Nanobody binding to a bacterial BrnT family toxin

The site on this BrnT family toxin poses a problem of mixed chemistry. Aromatic and aliphatic side chains lie among glutamates and arginines, so a binder must cover nonpolar surface without stranding charged groups away from water. All structures and changes in binding described here are predictions, not measurements.

Target sequence: MELVFEWDPEKERENIEKHGVDFEAAERIFFDYCRMERYDDDSSEDEDRWQTMGEFDDVLFVVFTERGNAIRIISARIAEPFERRIYYGNSETHGWQRVNP

Starting nanobody: QVQLVESGGGLVQAGGSLRLSCAASGYTSSIFAQGWYRQAPGKERELVAGIFVSSGLIYYADSVKGRFTISRDNAKNTVYLQMNSLKPEDTAVYYCAALTSTSGGKMYWGQGTQVTVSS

Modelled complex:
């Protein structure tokens, strides 16, 4: 059975070392009613990459790509103070949009 | 694209039980997760319970752990929420949601079903 969420286990190991966040935690933010997303123009070449911020314990910043019916997690980290201000703010700024406006 | 129909809400006394159902139809092959959310008057909509279609991984809000159980019938694309030991603070409109894999996990919502728990 093909999973809807997917990731490279080696990338997850590297992400845990660098950021202290596993990709299961990143998966959980997709349930956040207040989640935001932004298209990642700088990283998108042959496939579209997206940035998303959501809260499920901590506010996380997650990079992912869409692959058919799957979401592939590329990286995840705790949001920085500037990003948290955007997440908790009442307006969409810097290209961010609410998933549920 | 995806239509959701909730049922099972109603009025119940504290300590009682209810079971909510949510049937998904339409383009259901894109659904990767389903969940129950609730919204009380003057409050923001919040996740109650969620389930991932393929892995079966389940999440609960702390306020409902041990009292509520989410389950899914994969063949029917139907998700259930069994609510036991209900409290007045569980009173809310309960919404079913389907998370789809397009455009960063676009969400589809049902119409909501009222749950009222009296003391």
């Amino acid at each position: 059975m093909e999973l809807v969420f997917e990731w490279d286990p080696e990338k997850e190991r590297e992400n845990i070392e660098k950021h202290g966040v596993d990709f299961e935690a990143a998966e959980r933010i997709f349930f956040d009613y207040c989640r935001m997303e932004r298209y990642d123009d700088d990283s998108s070449e042959d496939e579209d990459r997206w940035q998303t911020m959501g809260e499920f314990d901590d506010v996380l910043f997650v990079v992912f790509t869409e692959r058919g019916n799957a979401i592939r997690i590329i990286s995840a980290r705790i949001a920085e103070p500037f990003e948290r201000r955007i997440y908790y703010g009442n307006s969409e700024t810097h290209g961010w949009q609410r998933v549920n406006p | 694209q995806v239509q959701l129909v909730e049922s099972g809400g109603g009025l119940v006394q504290a300590g009682g039980s209810l079971r909510l159902s949510c049937a998904a139809s339409g383009y259901t092959s894109s659904i990767f997760a389903q969940g129950w959310y609730r919204q009380a008057p003057g409050k923001e909509r919040e996740l109650v319970a969620g389930i991932f279609v393929s892995s079966g991984l389940i999440y609960y809000a702390d306020s409902v752990k041990g009292r509520f159980t989410i389950s899914r019938d994969n063949a029917k694309n139907t998700v259930y929420l069994q609510m036991n030991s209900l409290k007045p603070e569980d009173t809310a409109v309960y919404y079913c949601a389907a998370l789809t894999s397009t455009s960063g996990g676009k969400m589809y919502w049902g119409q909501g079903t009222q749950v009222t728990v009296s003391s």

Numbering is sequential along each chain rather than by an antibody scheme, and mutations always refer to the binder. Initially, binder Ala33, Tyr37, Leu47, Phe52, Tyr59 and Leu99 gather around target Phe31, while the CDR3 backbone hydrogen-bonds to target Arg35 and Glu66. Each mutant is built from, and compared with, the best design so far.

1. The first mutant, p.Ser101Arg + p.Gly105Val, alters CDR3, where Ser101 touches target Asn69 and Gly105 makes a backbone hydrogen bond to target Arg35. The modelled interface improves, and both mutations are kept. Arg101 lies against target Glu66 and Ile71 and bonds to the Gly68 backbone. Val105 meets target Phe30, Arg35 and Phe64 and adds a backbone bond to Glu37. Greater nonpolar burial may outweigh the hydrogen bonds lost by binder residues 103 and 104, although neither mutation can be credited separately.

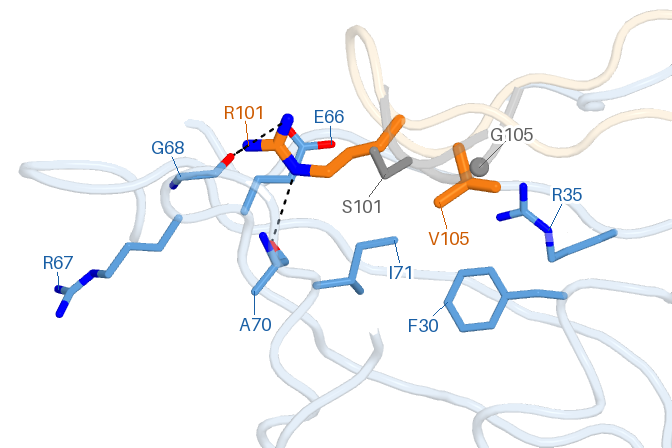
Mutations p.Ser101Arg + p.Gly105Val near target Phe30, Arg35, Glu66 and Ile71, with old side chains gray, new ones orange and target residues blue. Here and below, any dashes link polar atoms that lie close in one sampled model; the discussion ignores those that don't recur across predictions.

2. In CDR1, p.Phe32Leu replaces a ring resting against target Leu3, Phe5 and Ile71. A predicted gain follows, and the mutation is carried forward. Leu32 retains those partners and adds Val4, suggesting that a smaller, flexible side chain fits this nonpolar patch more closely.

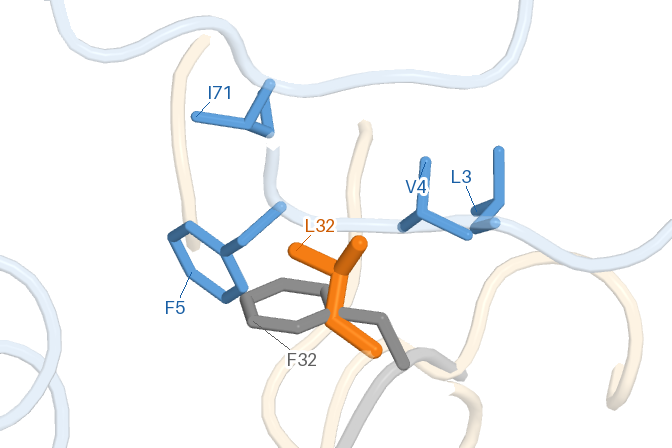
Mutation p.Phe32Leu beside target Leu3, Val4, Phe5 and Ile71.

3. Next comes p.Tyr59His + p.Gly104Trp. In CDR2, Tyr59 contacts target Arg28 and Phe31 and bonds to the Glu24 backbone; in CDR3, the Gly104 backbone bonds to target Glu66. The predicted loss is large. His59 reaches only target Phe56, Trp104 merely grazes Glu37 and Glu66, and binder Val105 loses both backbone bonds. The indole may displace the loop, but losing tyrosine could also contribute.

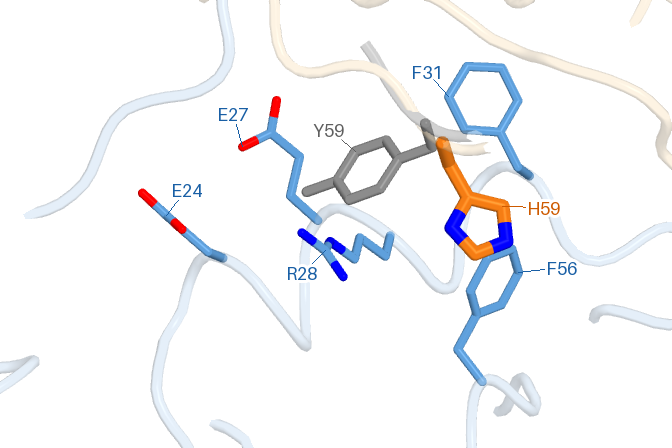
Mutation p.Tyr59His near target Glu24, Arg28, Phe31 and Phe56.

4. The pair p.Tyr59Arg + p.Val105Glu replaces the same tyrosine and the valine that now sits against target Phe30, Phe64 and Ile71. The modelled interface deteriorates sharply. No reliable pose emerges, so new contacts cannot be assigned. Placing a carboxylate among nonpolar groups, or arginine near target Arg28, could each be costly.

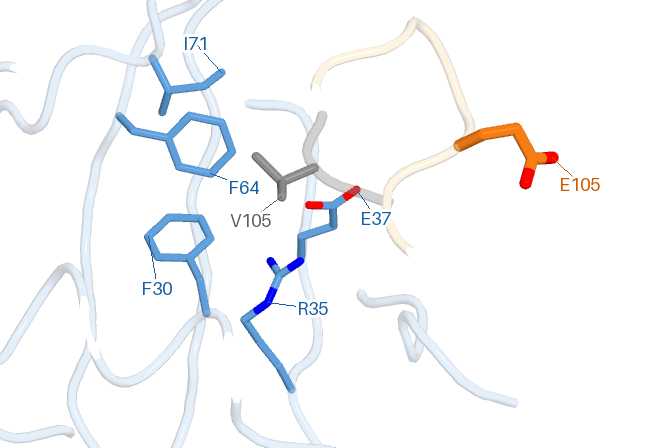
Mutation p.Val105Glu, overlaid on the earlier pose, near target Phe30, Phe64 and Ile71.

5. With p.Ile31Thr + p.Ala33Pro, CDR1 exchanges an isoleucine that skims target Leu3 and an alanine touching target Phe31. Predicted binding is essentially unchanged, and the pair is not retained. Neither new residue holds a steady contact, and binder Leu32 loses most of its partners. CDR2 may compensate, as Phe52 gains target Arg28 and Phe56, and the Val53 backbone bonds to target Glu27.

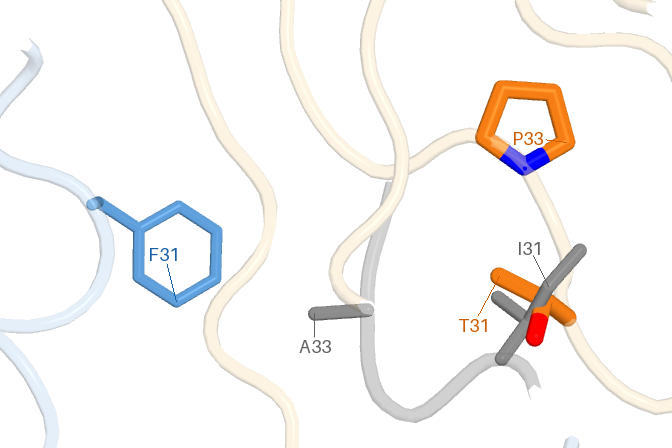
Mutations p.Ile31Thr + p.Ala33Pro with target Phe31.

6. The CDR3 mutant p.Leu99Arg + p.Lys106Gln alters a leucine lying against target Phe30 and Phe31 and a lysine salt-bridged to target Glu37. A large predicted loss results, with no dependable pose. Forcing a charge against aromatic rings and removing an ion pair are both plausible causes.

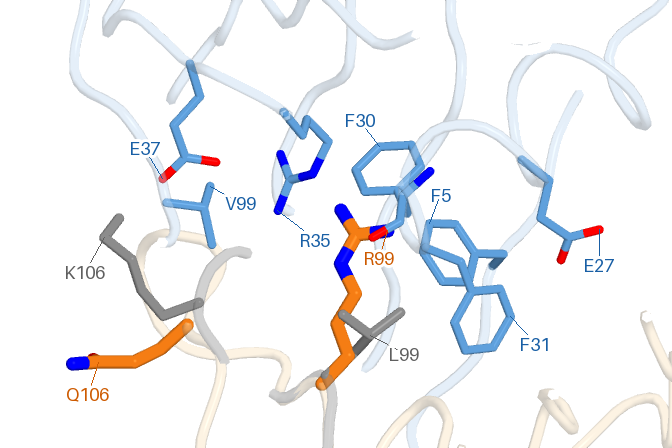
Mutations p.Leu99Arg + p.Lys106Gln, overlaid on the earlier pose, near target Phe30, Phe31 and Glu37.

7. The mutation p.Thr102His concerns a CDR3 residue that only brushes target Glu66. The modelled interface holds level, so threonine stays. His102 finds no lasting partner, as would be expected of a peripheral position.

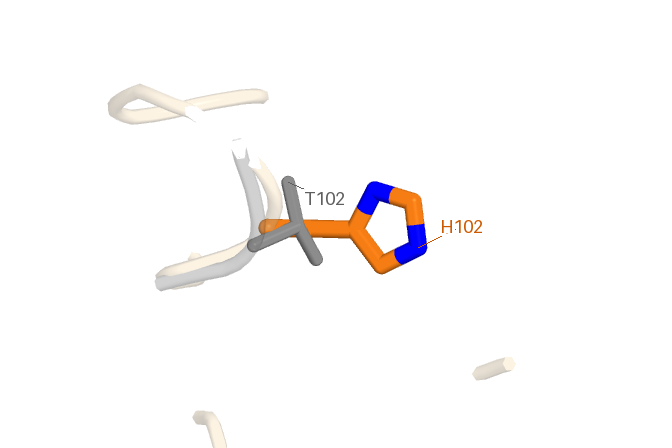
Mutation p.Thr102His, with no target residue close enough to draw.

8. In p.Arg101Lys + p.Val105Ala, both side chains shrink. In the best design so far, Arg101 touches target Leu3 and Ile71, forms a salt bridge with Glu66 and bonds to Gly68, while Val105 contacts target Phe30, Phe64 and Ile71. The outcome is a predicted loss. Lys101 makes extensive contact but no salt bridge, and Ala105 keeps its backbone bonds while giving up Phe64 and Ile71. Either deficit could be responsible.

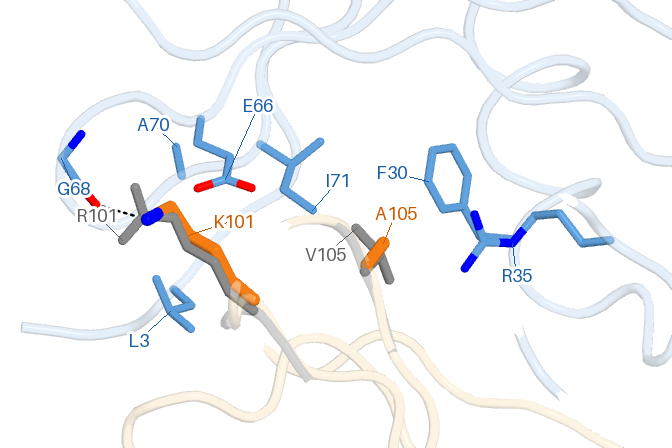
Mutations p.Arg101Lys + p.Val105Ala near target Phe30, Glu66 and Ile71.

9. On its own, p.Arg101Pro removes the side chain linking CDR3 to target Glu66 and Gly68. There is no appreciable predicted change, and arginine remains. Pro101 still touches target Leu3 and Ile71. The polar links therefore seem dispensable, which points to alanine as the likelier cause of the preceding loss.

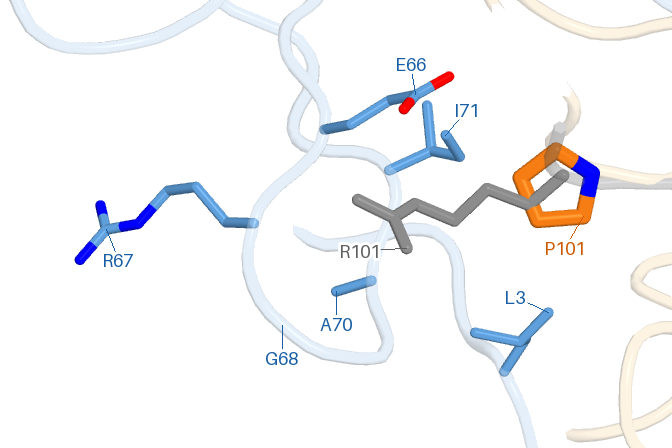
Mutation p.Arg101Pro near target Leu3, Glu66, Gly68 and Ile71.

10. The single mutation p.Val105Glu puts an acid in place of the valine adjoining target Phe30, Phe64 and Ile71. The modelled interface deteriorates. Glu105 has no stable contact, and binder Gly104 loses its bond to target Glu66. A nonpolar pocket close to target Glu37 probably cannot repay the cost of stripping water from a carboxylate.

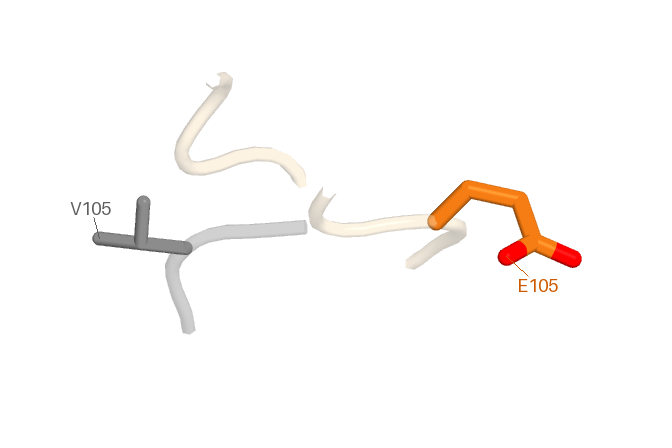
Mutation p.Val105Glu, with the old binder overlaid on the new pose and no target residue close enough to draw.

11. The mutant p.Phe52Leu + p.Val105Ile varies that valine together with CDR2 Phe52, which contacts target Phe5, Glu27 and Phe31. Neither gain nor loss is predicted, and the pair is set aside. Both replacements keep their predecessors' partners, suggesting that these positions accept some variation in hydrophobic shape.

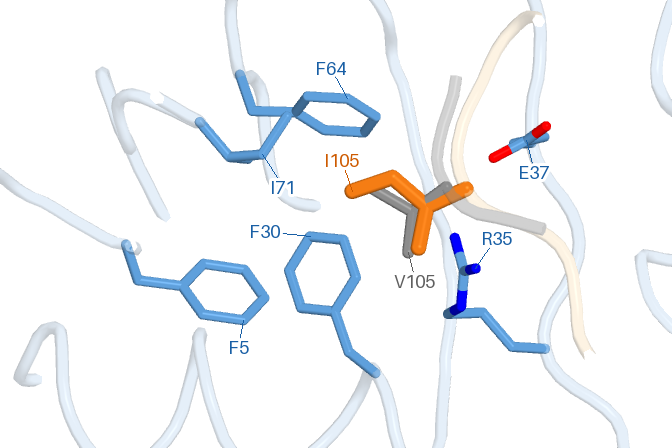
Mutation p.Val105Ile near target Phe30, Phe64 and Ile71.

12. In p.Ile31Phe + p.Leu57Arg, both original residues make only glancing contact, CDR1 Ile31 with target Leu3 and CDR2 Leu57 with target Glu27. This brings a predicted gain, and the mutant becomes the best design so far. Binder Phe31 remains marginal, whereas Arg57 lies along target Glu24 and forms a salt bridge with Glu27. Charge complementarity with this acidic helix is a plausible explanation, though the arginine is not tested alone.

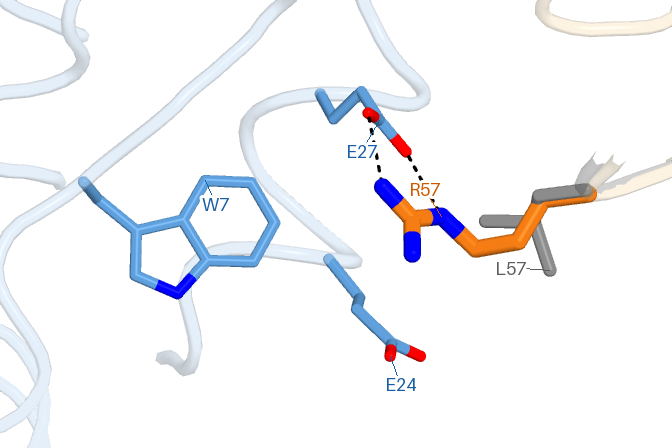
Mutation p.Leu57Arg near target Trp7, Glu24 and Glu27.

13. The combination p.Ser54Arg + p.Leu99Ile changes a CDR2 serine touching target Glu2 and Val4 and the leucine against target Phe30 and Phe31. Predicted binding stays much the same, so neither is adopted. Arg54 keeps only Val4, forming no ion pair with Glu2, and Ile99 keeps only Phe31. Preserving a nonpolar contact at position 99 may be sufficient.

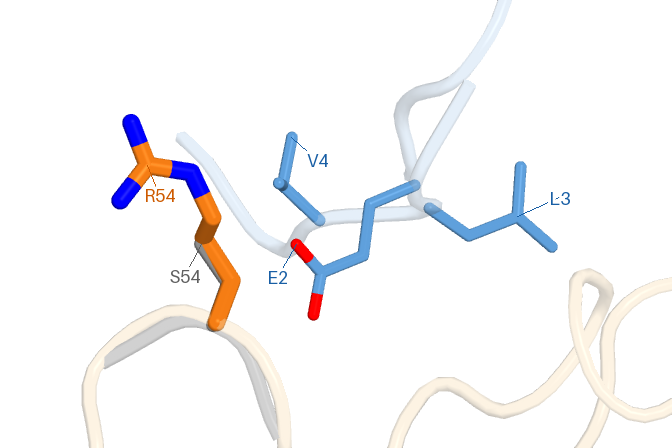
Mutation p.Ser54Arg beside target Glu2, Leu3 and Val4.

14. At the edge of the site, p.Ser103Arg lengthens a CDR3 residue in faint contact with target Glu37, Trp50 and Glu66. The prediction is neutral, and serine is retained. Arg103 rests against Trp50 but pairs with neither glutamate, so proximity to acids alone seems insufficient.

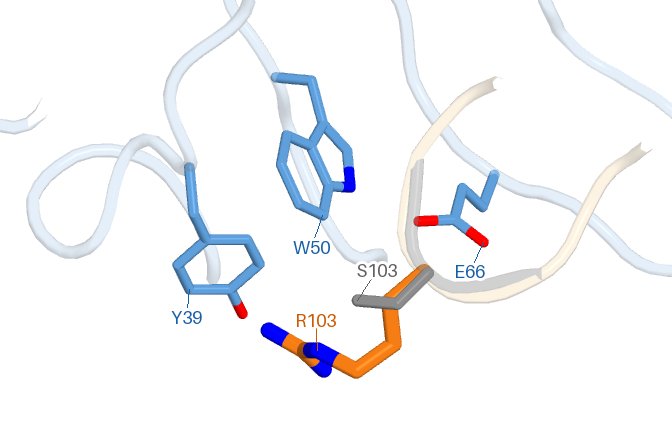
Mutation p.Ser103Arg near target Tyr39, Trp50 and Glu66.

15. The mutant p.Gln34Met + p.Ser103Arg combines that substitution with one in CDR1, where Gln34 scarcely reaches target Phe31. The modelled interface is comparable, and the pair is dropped. Arg103 again meets target Trp50, while Met34 is apparently too remote to bury much surface.

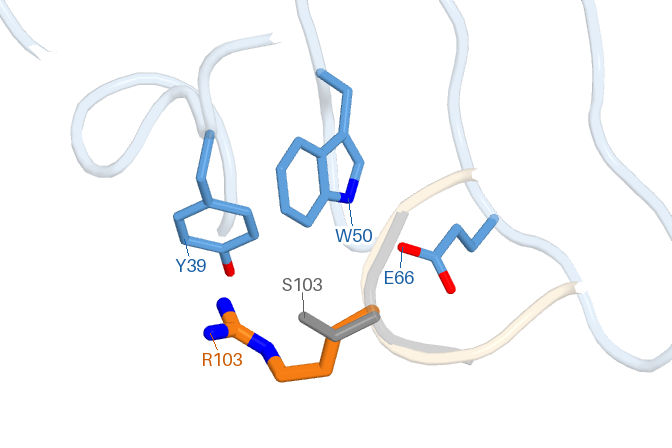
Mutation p.Ser103Arg from the double mutant, near target Tyr39, Trp50 and Glu66.

16. Taken alone, p.Gln34Met tests the same marginal contact with target Phe31. No real change is predicted, and glutamine stays. Methionine remains peripheral, and a new bond from binder Ser30 to the target Met1 backbone brings no evident benefit.

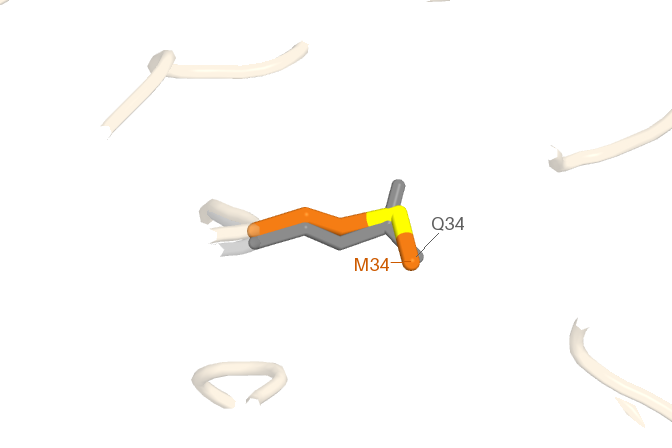
Mutation p.Gln34Met, with no target residue close enough to draw.

17. In p.Arg101Pro + p.Val105Ala, the mutations replace the arginine engaging target Glu66, Gly68 and Ile71 and the valine against target Phe30, Phe64 and Ile71. A predicted loss ensues. Pro101 touches target Leu3 and Ile71, while Ala105 keeps its backbone bonds and both rings but loses Ile71. Since proline alone is tolerated in the earlier background, an underfilled pocket at position 105 is the likelier cause.

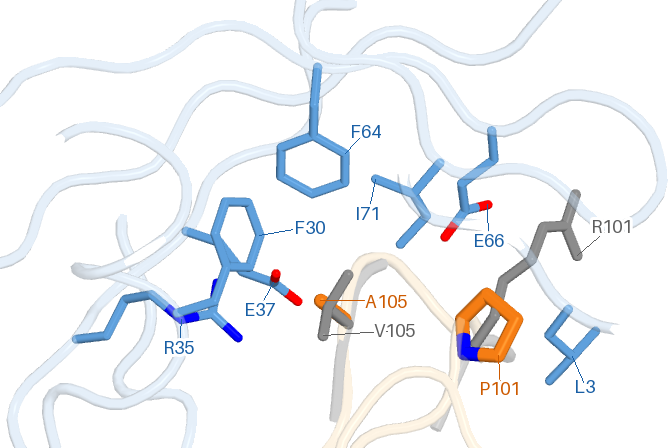
Mutations p.Arg101Pro + p.Val105Ala near target Leu3, Phe30, Phe64, Glu66 and Ile71.

The best design overall is mutant 12, carrying p.Ile31Phe + p.Phe32Leu + p.Leu57Arg + p.Ser101Arg + p.Gly105Val. It shows a large predicted gain over the starting nanobody, with a confidently modelled interface.

Final sequence: QVQLVESGGGLVQAGGSLRLSCAASGYTSSFLAQGWYRQAPGKERELVAGIFVSSGRIYYADSVKGRFTISRDNAKNTVYLQMNSLKPEDTAVYYCAALTRTSGVKMYWGQGTQVTVSS

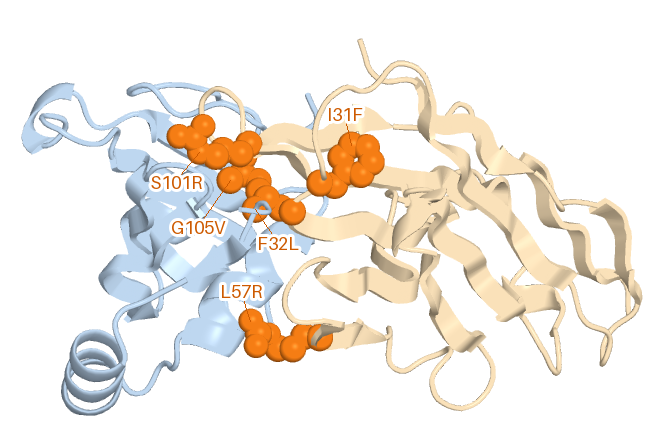
The whole final complex, with the target pale blue, the binder pale orange and side chains that differ from the start as orange spheres.

Against this target, the predictions favor a well-fitted hydrophobic core. Binder position 105 suits valine or isoleucine against target Phe30, Phe64 and Ile71, with backbone bonds to Arg35 and Glu37. Position 32 prefers leucine to phenylalanine beside target Leu3, Val4 and Phe5. Nonpolar side chains at binder positions 52 and 99 cover target Phe31, helped by the framework's Tyr37 and Leu47, while binder Arg45 and Trp109 contact target Tyr33.

Around this core, the favored design pairs binder Arg57 and Lys106 with target Glu27 and Glu37, respectively. Binder Arg101 pairs with target Glu66, although proline serves about as well, and the substitutions tried at positions 34, 54, 102 and 103 offer little. The predictions disfavor glutamate, and probably alanine, at position 105. They also counsel against charge at 99, bulk at 104 and replacing Tyr59 or Lys106, though those warnings rest on double mutants.